The target is the ParB N-terminal domain-containing protein from Burkholderiaceae.

Target sequence: MGSKESKSETFEWKSTVYDISAILSEIEQRLLIPRLTYIGKGLMDWYLTEMLRFDDESTPTSGRDRVTLSRSHVETVAQSGALKRPIIVADVGPDSSGMTEVRDDGSWHGTYVVIDGNHRLAYAHLNSVTRLPAYYLEREDISRFILSIDGYELVT

Starting minibinder: GLSEEEKNLRYAIDNLGFAFLGIDDEDKDKDEVIAKVEKAVYKGYEKAAPKMSEEDAAELKAEVDEKLAKFKKAFQ

The two are predicted to dock like this:
């Protein structure tokens, strides 16, 4: 029982599927070198409120797409700074600019979602962690890890 | 279909919190960040609204106002 069958971990957002295992592998091999940043308490609180939903909650009455989390998994995530691997925030917007860098002309860059570590973010929030390290991936960093769009698989 | 201006704005107002990526809550420049975000969002609205019916533009304006108010409350 020394090894398990390996499965590619994926993340789906707005009908686009990303290959998380491949991203993590390339970061580990230094083939992808993301910028390091962090999520502070304010952004963490906002993200939990606006971008996440627990699977044991009633369906929201209205709203935006959210990442669905397993509450039981969040509650069992190992506490502590021993898990120091940054979460991953990625620019996943369509061909449009999103929010992070507001230009003087009122345009934006980046439309972000946490593509790996949503349970760690929820755990950090519930345990009053004030700063969570994060890798930041720009659109050009993540686009080659898309497995499918709207159900159409991409082959390179 | 939605114009590119409306799509961009809708993504922006759903991601407002990320204006604070890499910024701590006790940062004294919070009000400046919030002001820049508000300016950019309303400028985006001004770009989107002319490509919409009056009814749809009014509904979008209400949603923009609501999400900005919520954002400001969350980061004050």
């Amino acid at each position: 029982m020394g090894s398990k069958e390996s499965k590619s971990e994926t993340f789906e957002w707005k009908s686009t599927v990303y290959d998380i295992s491949a991203i993590l592998s390339e970061i580990e091999q230094r083939l992808l070198i993301p910028r390091l940043t962090y999520i502070g308490k304010g952004l963490m609180d906002w993200y939990l409120t606006e971008m996440l939903r627990f699977d044991d909650e009633s369906t929201p009455t209205s709203g935006r797409d959210r990442v669905t989390l397993s509450r039981s998994h969040v509650e069992t995530v190992a506490q502590s700074g021993a898990l120091k691997r940054p979460i991953i925030v990625a620019d996943v917007g369509p061909d449009s600019s999103g929010m992070t860098e507001v230009r003087d002309d009122g345009s934006w860059h980046g439309t972000y979602v946490v593509i790996d570590g949503n349970h760690r973010l929820a755990y950090a929030h519930l345990n009053s962690v004030t700063r969570l390290p994060a890798y930041y991936l720009e659109r050009e960093d993540i686009s080659r890890f898309i497995l499918s769009i709207d159900g159409y698989e991409l082959v390179t | 279909g939605l114009s590119e201006e409306e799509k961009n704005l809708r993504y922006a107002i759903d991601n407002l919190g990320f204006a604070f990526l890499g910024i701590d809550d006790e940062d004294k420049d919070k009000d400046e960040v919030i002001a820049k975000v508000e300016k950019a969002v309303y400028k985006g609205y001004e770009k989107a609204a002319p490509k919409m019916s009056e009814e749809d533009a009014a509904e979008l304006k209400a949603e923009v106002d609501e999400k900005l108010a919520k954002f400001k409350k969350a980061f004050q």

All structures and binding changes described here were predicted by computation, not measured.

Trial 1 paired the binder mutations Asp14→Asn and Asn15→Gln in helix 1, and computed binding went down. Gln15 kept the hydrogen bond to the backbone of target Tyr112, and Asn14 still hydrogen-bonded to target Arg64. Removing a negative charge beside that arginine may have been the cost, though the two mutations were not separated.

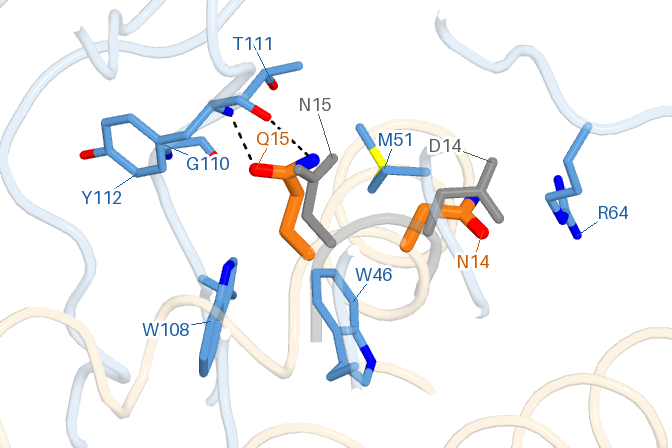
Asp14→Asn and Asn15→Gln, with old side chains gray, new ones orange, and target residues, including Arg64 and Tyr112, blue. Dashes in these pictures mark polar contacts in a single prediction; the text counts only contacts that most of the models share.

In trial 2, Asp25→Gln was expected to give a much weaker binder. From the loop after helix 1, Asp25 had rested against target Lys41 and hydrogen-bonded to the backbone of target Gly42. The variant could not be placed reliably, suggesting that this backbone prefers a charged acceptor to a neutral amide.

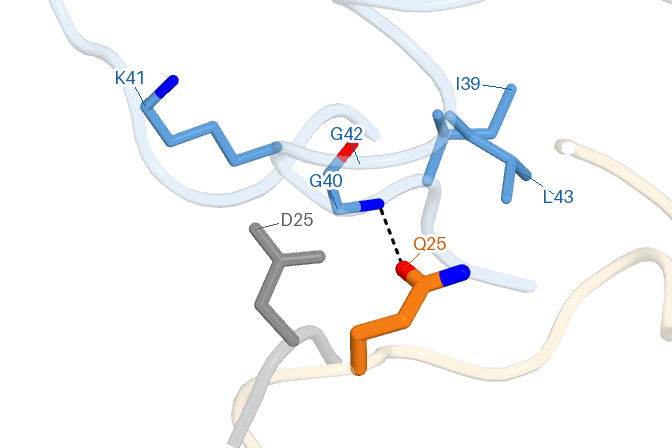
Asp25→Gln beside target Lys41 and Gly42.

With Asp14→His and Ala74→Gly in trial 3, computed binding fell sharply. His14 still touched target Arg64 but without the hydrogen bond, and binder Asn15 lost its bond to target Tyr112. Ala74 had only grazed target Trp46, although a flexible glycine could have loosened helix 3. Either mutation might have been responsible.

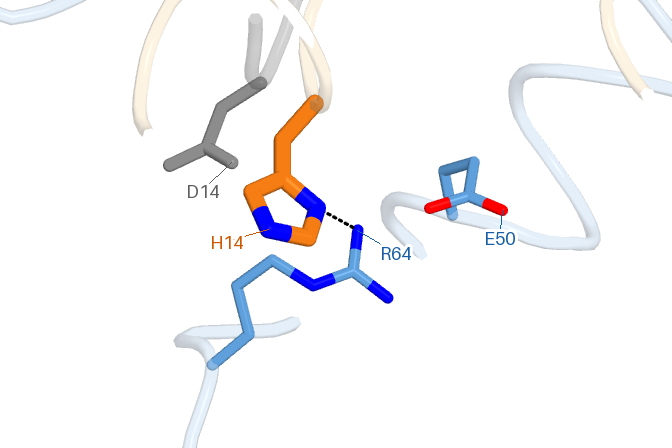
Asp14→His near target Glu50 and Arg64.

Trial 4, Lys70→Pro in helix 3, left computed binding about level and was not kept. A salt bridge to target Glu50 became a simple contact, while binder Ala74 settled against target Trp46. That particular bridge therefore appeared dispensable.

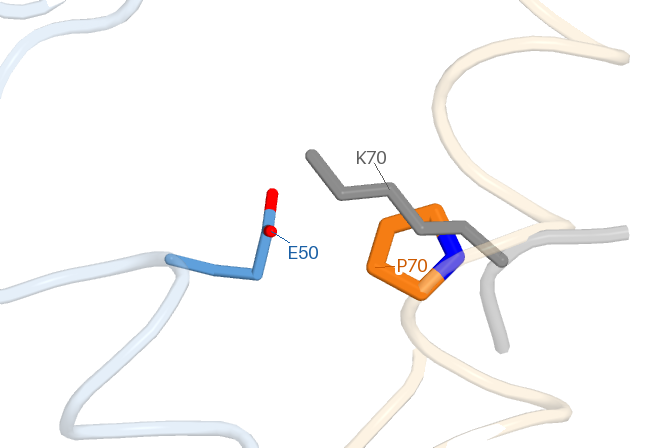
Lys70→Pro beside target Glu50.

Trial 5 combined Phe18→Val and Phe75→Ala, and the result was expected to be a far weaker binder. Phe18 had filled a hydrophobic pocket of target Leu43, Trp46, Tyr47, Val89 and Tyr112, while Phe75 covered target Gly42, Leu43 and Trp46. No dependable complex emerged, plausibly because the smaller side chains buried too little of this surface.

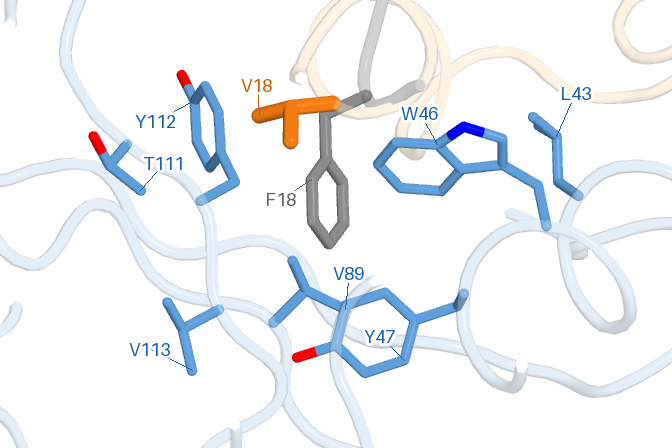
Phe18→Val among target Leu43, Trp46, Tyr47 and Tyr112.

Tyr11→Arg, in trial 6, raised computed binding and was carried forward. In helix 1, the tyrosine had lain against target Lys14, Pro94 and Thr111. Arginine kept the Pro94 contact and added a hydrogen bond to target Ser96. Its long stem and polar tip probably suited a target loop offering both nonpolar surface and acceptors.

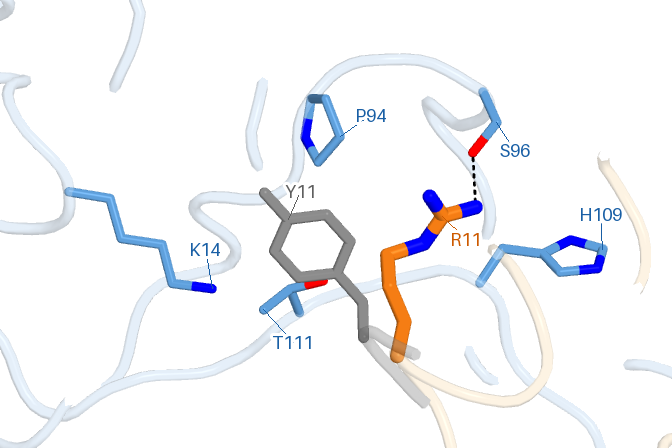
Tyr11→Arg near target Lys14, Pro94 and Ser96.

Trial 7 added Lys30→Leu to the Arg11 design, and computed binding dropped steeply. Neither side chain made steady contact with the target from this helix 2 position, yet binder Gly22 lost its hydrogen bonds to target Tyr38. The effect seemed indirect, perhaps through a change in the preceding loop.

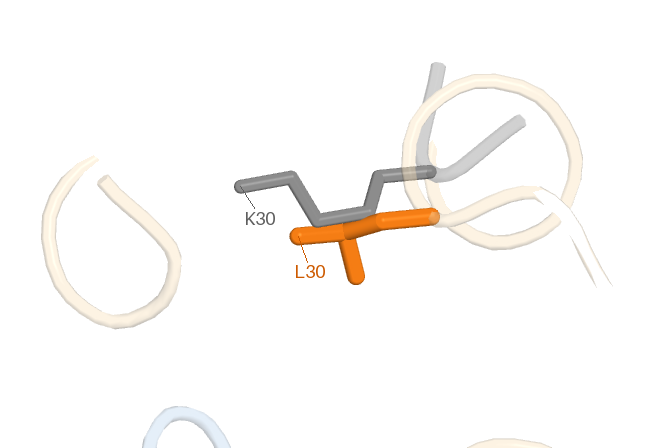
Lys30→Leu, with no target residue near enough to draw.

Asn15→Asp and Ala40→Leu together were expected to make a much weaker binder in trial 8. Asn15 had touched target Trp108 and Thr111 and bonded to the backbone of target Tyr112, whereas Ala40 only brushed target Gly106. Aspartate lacks the amide's hydrogen-bond donor, a possible cause, but the variant's placement was too uncertain to tell.

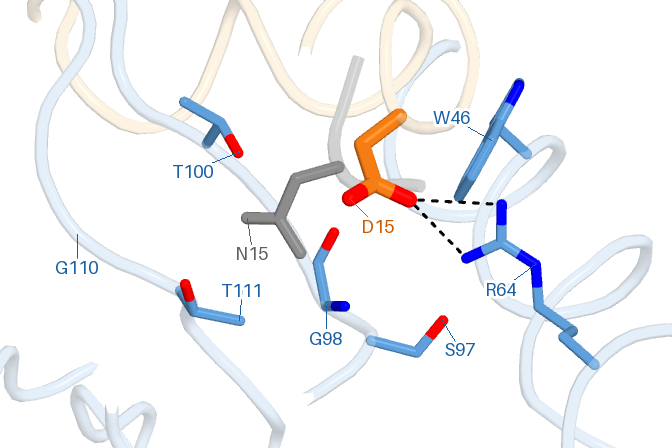
Asn15→Asp near target Trp46, Gly110 and Thr111.

Trial 9 brought Gly17→Glu, Phe71→Leu and Phe75→Gln, and computed binding went far down. All three original residues had been near target Trp46, with both phenylalanines pressed against it. No convincing bound arrangement was found, perhaps because two rings were removed and polar groups introduced beside a hydrophobic patch.

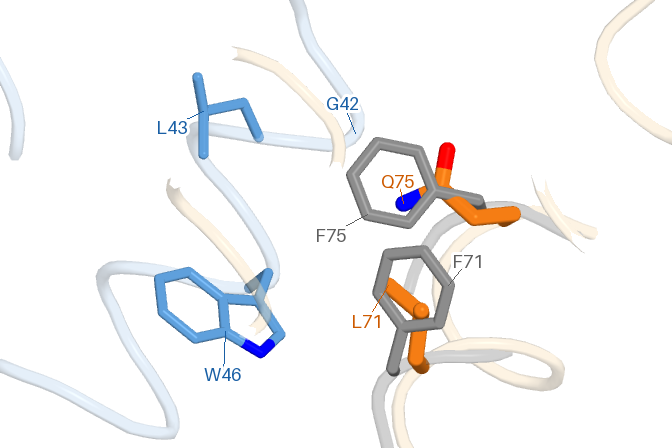
Phe71→Leu and Phe75→Gln, laid onto the earlier pose, with target Gly42, Leu43 and Trp46.

In trial 10, Leu16→Ser, Lys36→Asn and Lys70→Val greatly lowered computed binding. Leu16 had leaned on target Trp108, Lys70 had paired with target Glu50, and Lys36 had no steady partner. The new complex was uncertain. Since position 70 had tolerated proline, the lost leucine was a reasonable but unproven suspect.

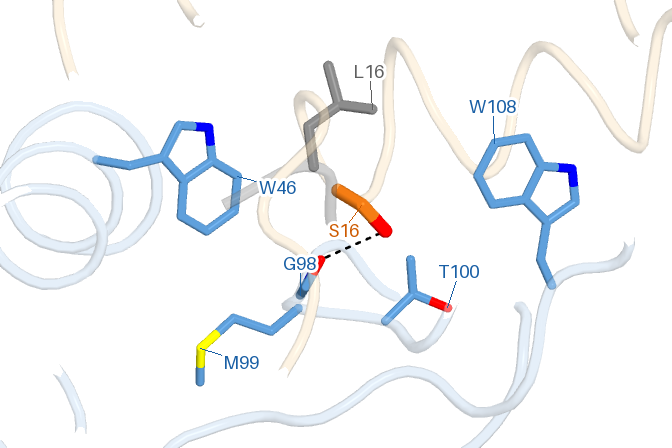
Leu16→Ser near target Trp46, Met99 and Trp108.

The trial 11 variant, Phe18→Ile with Phe71→Trp, was expected to be a far weaker binder. It had no trustworthy position on the target, although both residues remained hydrophobic. Shape may have mattered: branched isoleucine might fill the pocket poorly, or the larger ring at position 71 might crowd target Trp46.

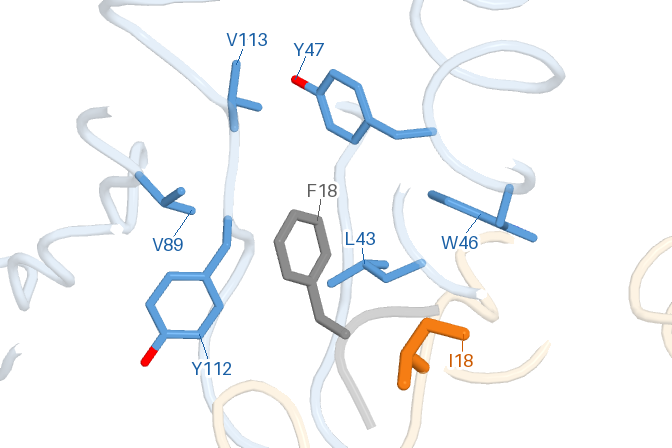
Phe18→Ile among target Leu43, Trp46, Tyr47 and Tyr112.

Trial 12 joined Asn15→Gln with Lys70→Asn, and computed binding went up, so both entered the best design so far. Gln15 preserved the bond to the backbone of target Tyr112. Asn70 scarcely reached target Glu50, but binder Lys67 took over the salt bridge. These contacts did not clearly explain the gain, though the result cast more suspicion on Asp14→Asn in trial 1.

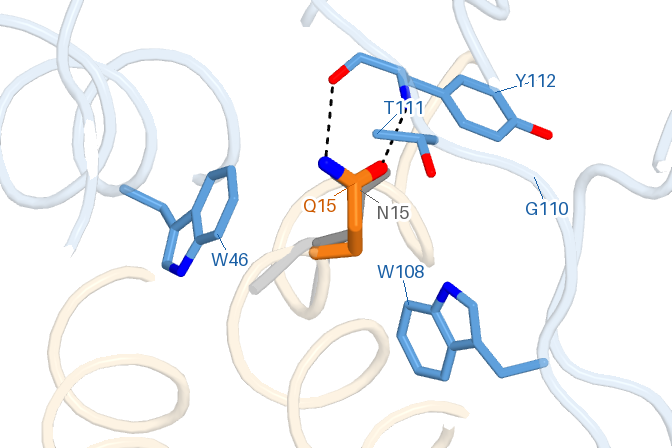
Asn15→Gln beside target Thr111 and Tyr112.

Ala40→Asn, Tyr45→Trp and Lys67→Arg were expected to yield a stronger binder in trial 13, and all were kept. Position 40 traded contact with target Val102 for contact with target Met99 and a hydrogen bond to its backbone. Arg67 retained the bridge to target Glu50 and lay against target Arg64 despite their like charges. Position 45 made no steady contact before or after.

Elsewhere, binder Arg11 gained a bond to the backbone of target Asp95, and binder Asp14 let go of target Arg64. The new hydrogen bonds may have helped, but no single mutation could be credited.

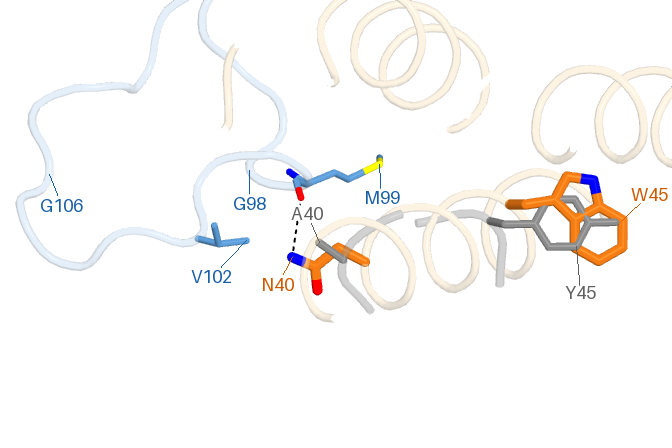
Ala40→Asn and Tyr45→Trp, with target Met99 and Val102.

Trial 14 tested Arg11→Tyr and Asp25→Glu; computed binding hardly moved, and neither was adopted. Tyr11 lost the bond to target Asp95, while Glu25 reached the backbones of both target Gly42 and Leu43. A loss and a gain may have cancelled. Set beside the glutamine of trial 2, this suggested that charge mattered more than length at position 25.

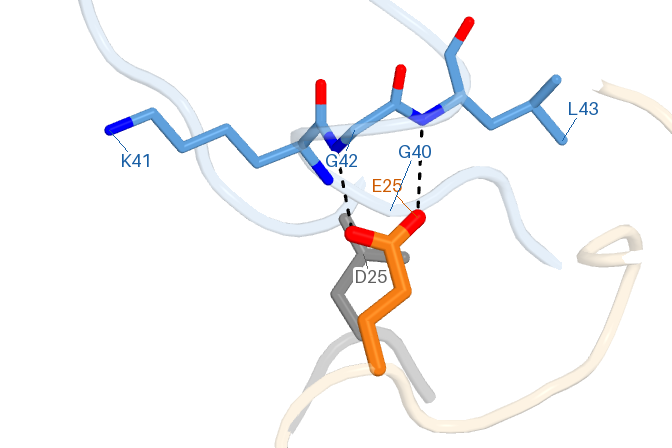
Asp25→Glu beside target Gly42 and Leu43.

After Ala12→Ile, Asp25→Phe and Val33→Leu in trial 15, computed binding was much lower. The binder shifted: position 12 moved from target Met99 to Trp108, and Leu33 only skimmed target Val102. Phe25, whose ring cannot replace the carboxylate's hydrogen bond, lost steady contact altogether, which probably contributed.

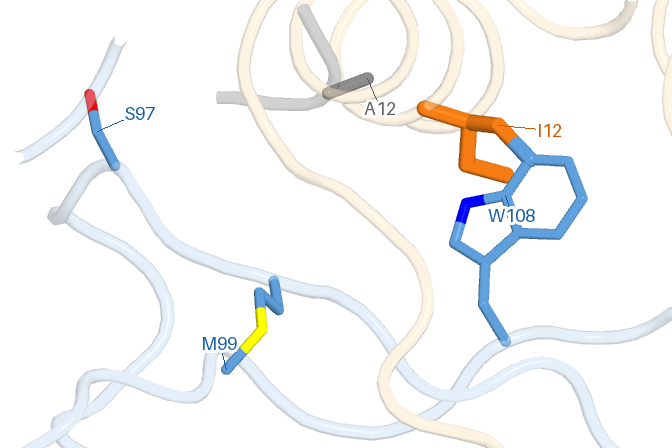
Ala12→Ile near target Met99 and Trp108.

Trial 16 introduced Arg11→Phe and Phe18→Lys, and a much weaker binder was expected. The binder sat differently, with Phe11 hardly reaching target Pro94 and Lys18 outside the pocket, hydrogen-bonded to target Thr111. The cost of burying a charge among hydrophobic residues could have driven the rearrangement.

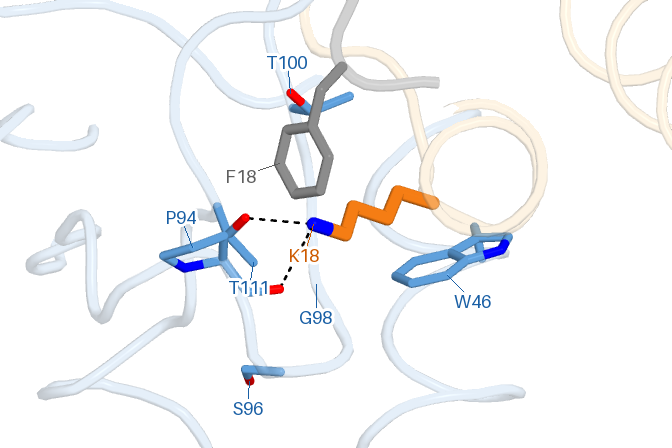
Phe18→Lys, with the old binder laid onto the new pose, near target Gly98, Thr100 and Thr111.

In trial 17, Phe18→Thr and Gly44→Trp sent computed binding sharply down. The variant could not be positioned with confidence. Small, polar threonine probably underfilled the pocket, and tryptophan may have lacked room where glycine had just grazed target Met99.

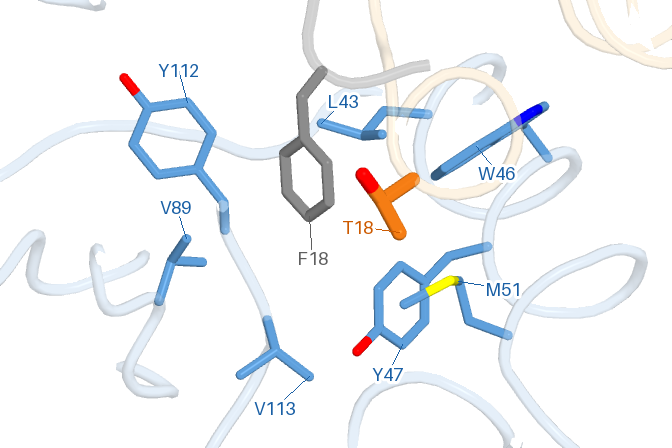
Phe18→Thr, laid onto the earlier pose, among target Leu43, Trp46, Tyr47 and Tyr112.

The best design overall came from trial 13 and carried Tyr11→Arg, Asn15→Gln, Ala40→Asn, Tyr45→Trp, Lys67→Arg and Lys70→Asn. Its interface was modelled with confidence, and it was expected to be a far stronger binder than the starting design.

Final sequence: GLSEEEKNLRRAIDQLGFAFLGIDDEDKDKDEVIAKVEKNVYKGWEKAAPKMSEEDAAELKAEVDERLANFKKAFQ

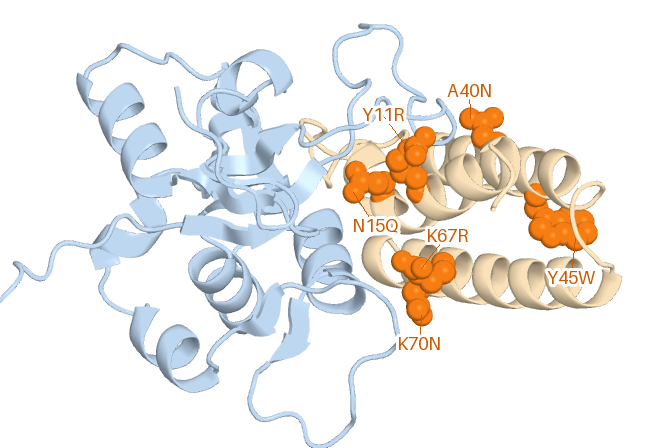
The final complex, with the target pale blue, the binder pale orange, and side chains that differ from the start as orange spheres.

The predictions favored an aromatic center, with binder Phe18 in the pocket of target Leu43, Trp46, Tyr47 and Tyr112, and binder Phe71 and Phe75 on the adjoining surface. Every variant that replaced one of these rings fared far worse, although each carried more than one mutation.

Around that center, they favored polar groups that reach the target's backbone: a carboxylate at binder position 25 for Gly42, an amide at 15 for Tyr112, arginine at 11 for the loop around Asp95 and, less certainly, asparagine at 40 for Met99. The best design also paired the backbone of its Gly22 with target Tyr38 and offered target Glu50 a positive charge from position 67. The changes to avoid were smaller or charged residues in the pocket, neutral ones at position 25, and leucine at 30, even though that position lay away from the interface. Replacing binder Asp14 or Leu16 also looked risky, on evidence from combined mutations only.